A tryptophan in a loop, close to two phenylalanines, marks our site on an archaeal 16S rRNA aminocarboxypropyltransferase. The designs facing it are 82-residue minibinders. Every structure and binding change here is a computer model's prediction, not an observation.

Target: MKGAPYPVILHLSQDDPKKCSARKMARMGKARLITRMEQLPYGSILLDPFSGTALSPADRELFLHRGIVAVDCSWKEAESVFDSFRDRHRMQGRTLPMLLASNPTKFGRWGELSTLEALAAAYFILGERETASDMLSIYTWGVRFLETNIEPLEAYAGCRDSAEVVKVQHEFI

Starting binder: QSVLDEFDFDLFSRLAQSKNPRARRYLIRILASIYAYIESEEEARELMAFLRENFSPKERERFRRLLEGYDGRFDYDEFERQ

This is the structural model for those sequences.
Amino acid sequence: MKGAPYPVILHLSQDDPKKCSARKMARMGKARLITRMEQLPYGSILLDPFSGTALSPADRELFLHRGIVAVDCSWKEAESVFDSFRDRHRMQGRTLPMLLASNPTKFGRWGELSTLEALAAAYFILGERETASDMLSIYTWGVRFLETNIEPLEAYAGCRDSAEVVKVQHEFI
Amino acid sequence: QSVLDEFDFDLFSRLAQSKNPRARRYLIRILASIYAYIESEEEARELMAFLRENFSPKERERFRRLLEGYDGRFDYDEFERQ
């Protein structure tokens, strides 16, 4: 049986290493960490809060063939630089639908997911629930992310495409 | 700072009034996660008051069962009796 692709994390931030979920994911073998924009894979899904397209189950074939990238930095700091690299790497931007954060720094805040939470949500929506749960297991609070958000996550994962995810999201915001 | 201060109560009201059962179940799960992190009696009472105002006894039983999976600071049954 073919496993899900490992996620790639572009780590641009110099935040406190003990609180960085991206670094812990890499140490625990749950993600591949890259530190330069030139290392971005071509044609991959990019988790991009500025995208006009919500991530949906319709992205599963693309995900299986090209994988997925998260960026661990302030999106305001990366936005202008990222536009340039997105085009050169032919990346497919996708926005996560609204979910509640469970990490200790942003507990209960909409859309302020840690890199771990963002990737786990993406994998869940893309049909890789076991991988999502496995990623989250590296933190105690990670298990609570799925438990708290299970209703919208199941609804999003049952959608056919991005338009349906956006419509369903309104039931939860 | 209080955990409850970080939440949008207009959102809680919208979810509590939703005709979609998934939205109501989502709110119950959100409230359970909040309750499990509450360290203040005042906050626990506020959340219990919100539950009583907006949810049926059956829905509140769902909330109580969710708390069995958490190691919260306040015993639901003790606060319900008060």

Residues numbered 98 and above are the target's; lower numbers are the binder's. Each mutant is compared with the parent sequence, the best design so far.

## Positions 23 and 34

What do Ala23Met and Ile34Val, both in helix 2, do to predicted affinity? They lower it. Met23 and Val34 turn glancing contacts into packing against the target's Phe172 and Phe107, but Leu11 loses Trp110 and Ile173. Local gains may be costing the fit of helix 1.

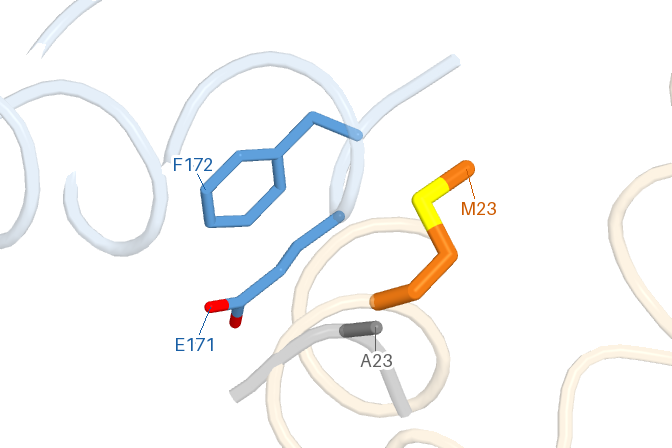
Ala23Met near Glu171 and Phe172, with the old side chain gray, the new orange and target residues blue. The close-ups each come from a single predicted structure, whose polar contacts are dashed; the discussion ignores those that don't recur across predictions.

## Positions 26 and 70

Do Tyr26Leu and Tyr70Lys make the binder less effective in the model? Yes, far less, with no reliable complex. Tyr26, in helix 2, lay against Trp110, Pro152 and Phe172 and hydrogen-bonded to Asn149, a bond leucine's side chain cannot make. Lysine, in helix 4, may also repel Arg144.

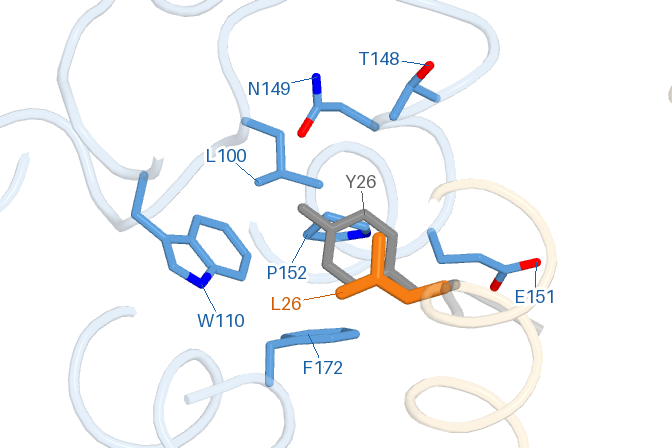
Tyr26Leu among Trp110, Asn149, Pro152 and Phe172.

## Positions 25 and 29

Your call on Arg25Asn with Arg29His: keep, cut or indifferent? Indifferent; predicted binding is about flat, so the parent sequence stays. Asn25 replaces a salt bridge to Glu151 with a hydrogen bond, while His29 preserves the bond to Glu147's backbone. Neutral polar groups apparently suffice here.

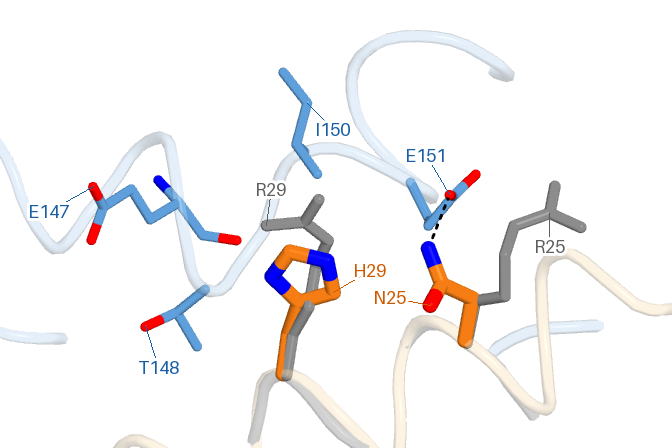
Arg25Asn and Arg29His beside Glu147, Thr148 and Glu151.

## Positions 22 and 70

Do Arg22Ile and Tyr70Phe hurt predicted binding? Yes, badly; the model finds no convincing placement. Arg22 rested on Ala155 and Phe172, and Tyr70 on Arg144. Isoleucine's early branch may fit poorly at the start of helix 2, but the missing hydroxyl could also matter.

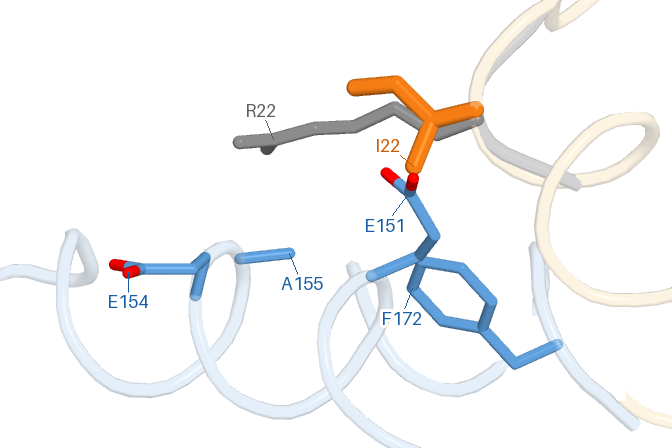
Arg22Ile near Ala155 and Phe172.

## Positions 6 and 22

What do Glu6Arg and Arg22Leu do to computed affinity? They leave it about unchanged, and neither is kept. Arg6, in helix 1, bonds to Phe107's backbone and Leu22 still covers Phe172, but Tyr26 loses Trp110. Gains and losses seem to cancel.

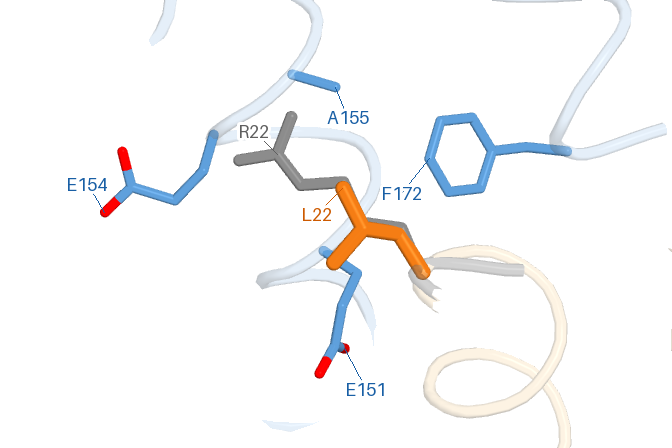
Arg22Leu near Glu151 and Phe172.

## Positions 6 and 22 again

Are Glu6Asp and Arg22Met predicted to make a less effective binder? Yes, they are. Asp6 only brushes the target, as glutamate did, and Met22 keeps arginine's contacts with Ala155 and Phe172. The contacts don't explain the decline.

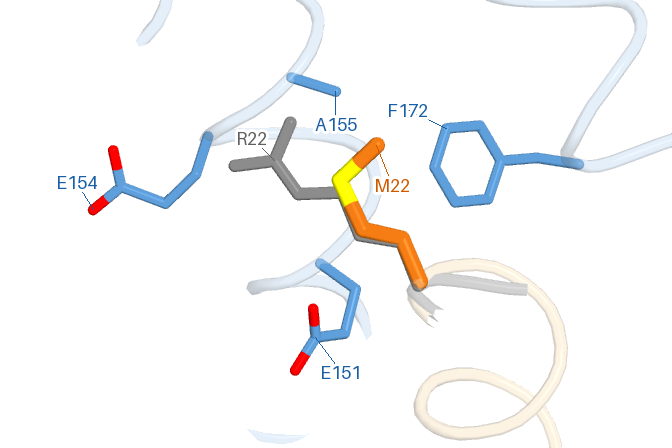
Arg22Met near Ala155 and Phe172.

## Positions 26 and 71

Would you keep or cut Tyr26Gln with Asp71Ala? Cut; predicted binding falls sharply, leaving no dependable pose. Asp71, in a loop, had no steady target contact, so suspicion falls on position 26. Glutamine can hydrogen-bond but lacks tyrosine's broad ring.

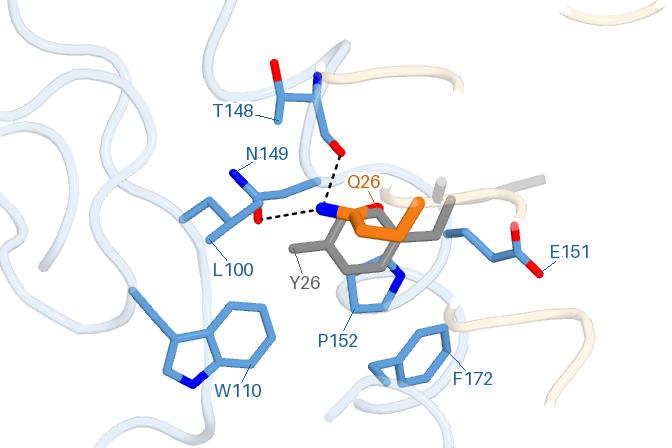
Tyr26Gln among Trp110, Asn149, Pro152 and Phe172.

## Positions 22 and 37

Do Arg22Gln and Tyr37Arg hurt modelled binding? No, they help, and both enter the parent sequence. Gln22 keeps Phe172 and hydrogen-bonds to Glu151's backbone, while Arg29 gains a salt bridge to Glu151. These polar links may outweigh the packing on Phe107 and Arg144 surrendered at position 37, further along helix 2.

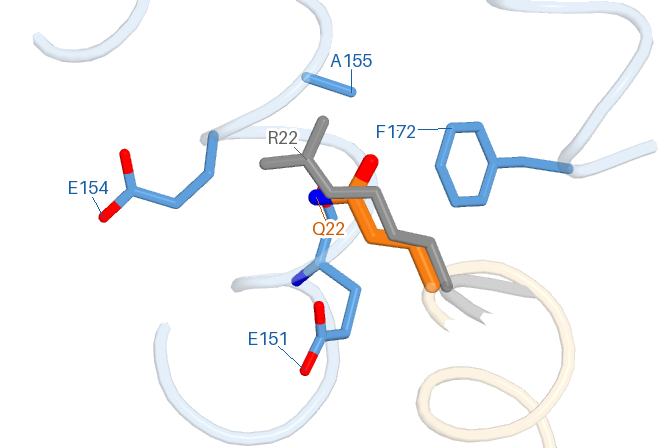
Arg22Gln beside Glu151 and Phe172.

## Positions 11 and 33

What happens to predicted affinity with Leu11Arg and Ser33Ala? It rises, and both are carried forward. In helix 1, Arg11 adds Trp110 to leucine's contact with Ile173; arginine's long stem and flat tip suit aromatic rings. In helix 2, Ala33 settles against Phe107, where serine only grazed Thr148. Either change could be responsible.

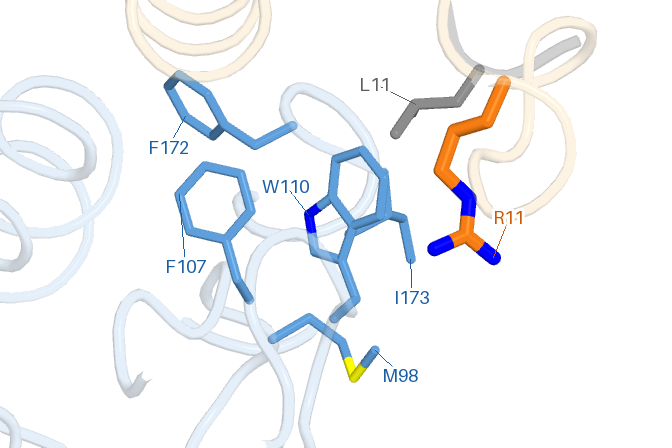
Leu11Arg beside Trp110 and Ile173.

## Positions 33 and 70

Do Ala33Leu and Tyr70Phe leave the modelled binder less effective? Yes, much less. Leu33 adds Thr148 to its Phe107 contact and Phe70 stays on Arg144, but Leu15 loses Trp110 and Tyr26 its bond to Leu100's backbone. The bulkier leucine may wedge the surfaces apart.

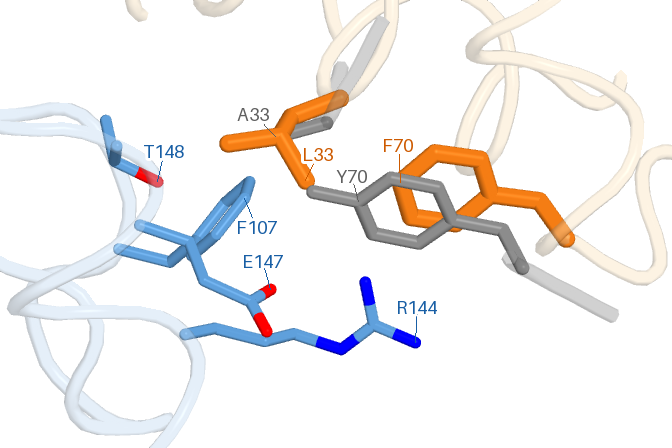
Ala33Leu and Tyr70Phe near Phe107, Thr148 and Arg144.

## Positions 11 and 20

What is your call on Arg11Gln with Asn20Gln? Cut; computed binding worsens. Gln11 still reaches Trp110 and Ile173, but in the loop before helix 2, Gln20 merely touches Glu171, where asparagine hydrogen-bonded. Gln22 picks up such a bond, so the contacts leave the cause unclear.

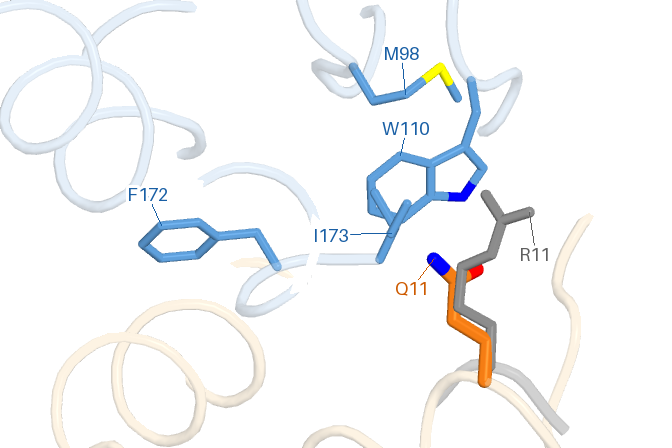
Arg11Gln beside Trp110 and Ile173.

## Positions 25 and 26

Are Arg25Val and Tyr26Ser expected to hurt binding? Yes, severely, and no credible complex emerges. Valine cannot form Arg25's salt bridge to Glu151, and serine's hydroxyl probably sits too near the backbone to reach Asn149. The ring against Pro152 and Phe172 goes too.

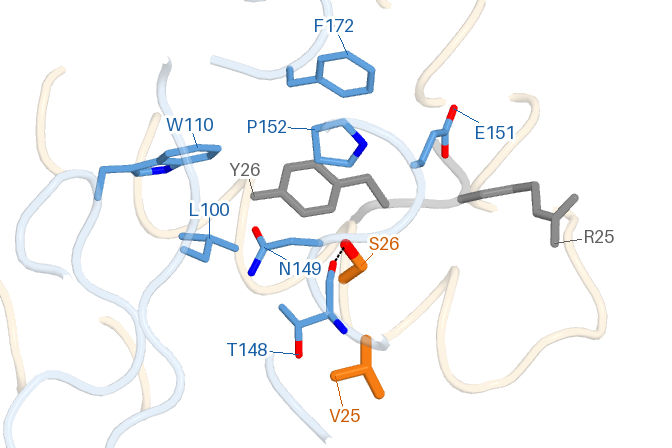
Arg25Val and Tyr26Ser near Asn149, Glu151 and Phe172.

## Positions 26 and 70 again

What do Tyr26Trp and Tyr70Arg do to modelled affinity? They lower it. Trp26 packs widely and bonds to Thr148's backbone, but forfeits tyrosine's bonds to Asn149 and Leu100. Arg70 pairs with Glu147 yet brings positive charge close to Arg144, which may offset that gain.

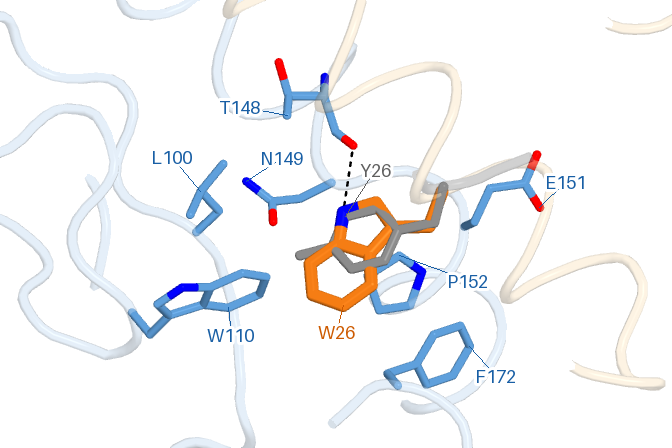
Tyr26Trp among Trp110, Thr148, Asn149 and Phe172.

## Positions 29 and 37

Do Arg29Leu and Arg37Trp weaken predicted binding? Yes, greatly; the binder has no trustworthy pose. Leucine cannot replace Arg29's salt bridge to Glu151, and tryptophan may be awkward where Arg37 now leans on Phe107.

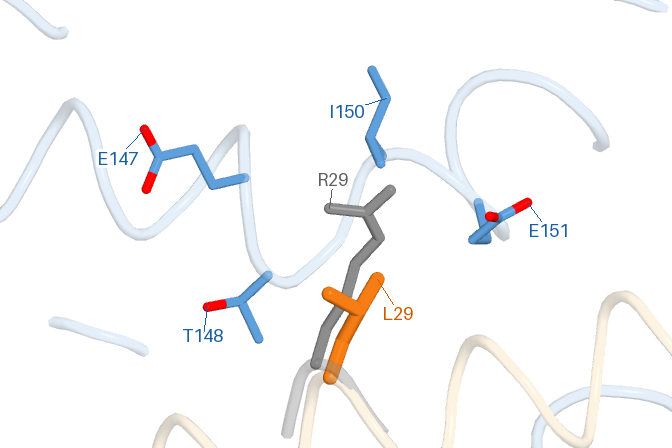
Arg29Leu near Thr148, Ile150 and Glu151.

## Positions 15 and 33

Keep, cut or indifferent on Leu15Ile with Ala33Ser? Cut; predicted binding is far worse. Ile15, in helix 1, retains Trp110 and Phe172 and adds Ile173, while Ser33 slips to a faint contact with Phe107. A hydroxyl may suit that ring less than a methyl, though isoleucine's shape could share the blame.

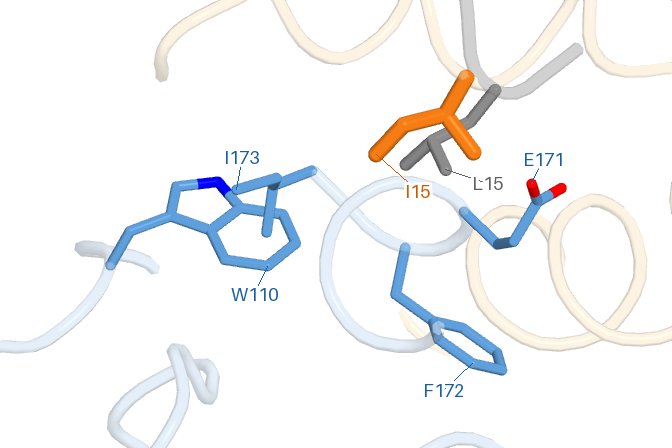
Leu15Ile beside Trp110, Phe172 and Ile173.

## Positions 33 and 37

Do Ala33Met and Arg37Ile hurt computed binding? Yes, by a lot. Both still meet Phe107, and Met33 adds Leu100 and Thr148. However, Gln22 and Arg29 lose packing on Glu151, and Gly69 its backbone bond to Arg144. Crowding may be shifting the binder.

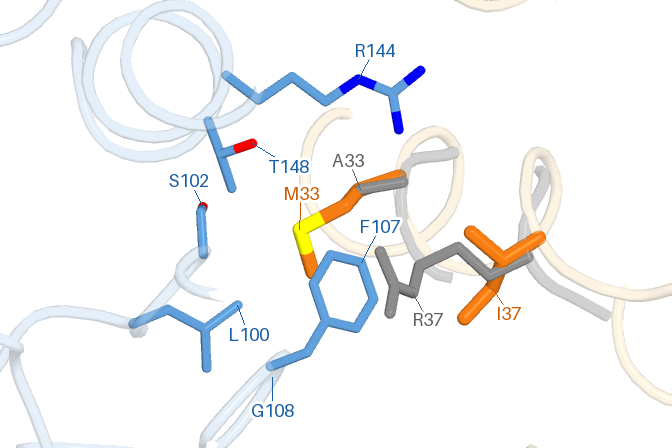
Ala33Met and Arg37Ile near Leu100, Phe107 and Thr148.

## Positions 7 and 34

What do Phe7His and Ile34Phe do to predicted affinity? They raise it, and both join the parent sequence. His7 gives up Phe107 and Gly108, while Phe34, which as isoleucine met only Phe107, covers both. Val3 now reaches Phe107, and Asp5 and Asp8 form salt bridges with Arg109. Moving the ring from helix 1 to helix 2 may let the binder's N-terminus settle closer.

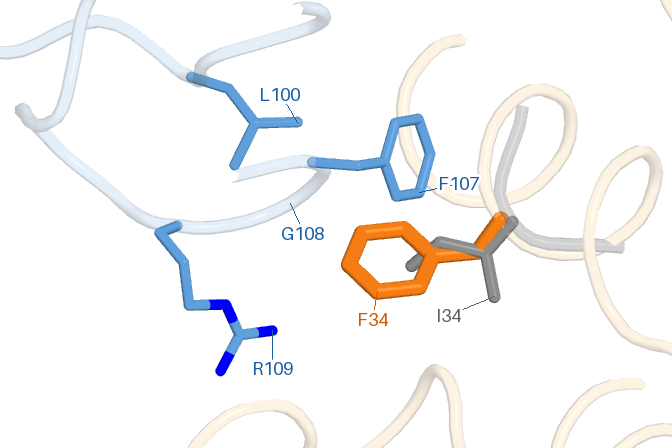
Ile34Phe beside Phe107 and Gly108.

## Positions 22 and 26

Do Gln22Arg and Tyr26Trp render the modelled binder less effective? Yes, they do. Arg22 trades Glu151 for Ala155, and Asn20 loses its hydrogen bond to Glu171. Trp26 again bonds to Thr148's backbone instead of Asn149, suggesting that ring size cannot replace tyrosine's hydroxyl.

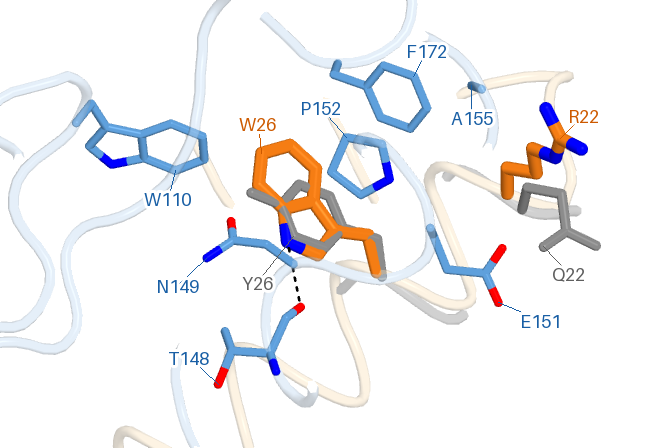
Gln22Arg and Tyr26Trp near Asn149, Ala155 and Phe172.

## What the target wants

The best design carries Phe7His, Leu11Arg, Arg22Gln, Ser33Ala, Ile34Phe and Tyr37Arg, and is predicted to bind far better than the start.

Final binder: QSVLDEHDFDRFSRLAQSKNPQARRYLIRILAAFYARIESEEEARELMAFLRENFSPKERERFRRLLEGYDGRFDYDEFERQ

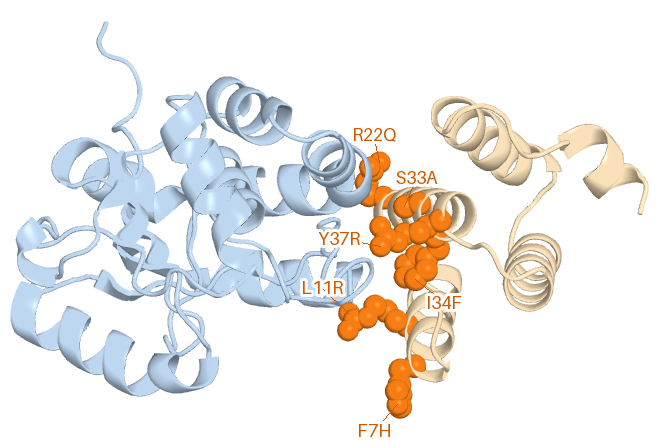
The final complex, target pale blue and binder pale orange, with changed side chains as orange spheres.

Since changes came in pairs, single preferences remain inferences. The predictions favor tyrosine at binder position 26, lying against the target's Trp110, Pro152 and Phe172 while bonding to Asn149. Around it, they favor Arg11 and Ile30 on Trp110, Leu15 on Phe172, and a small nonpolar Ala33 beside an aromatic Phe34 on Phe107.

The rim appears to want polar partners: Asp5 and Asp8 for Arg109, Asn20 for Glu171, and Gln22, Arg25 and Arg29 around Glu151, with Tyr70 against Arg144. The predictions argue against replacing Tyr26, enlarging Ala33, putting purely hydrophobic side chains at 25 or 29, or placing positive charge at 70.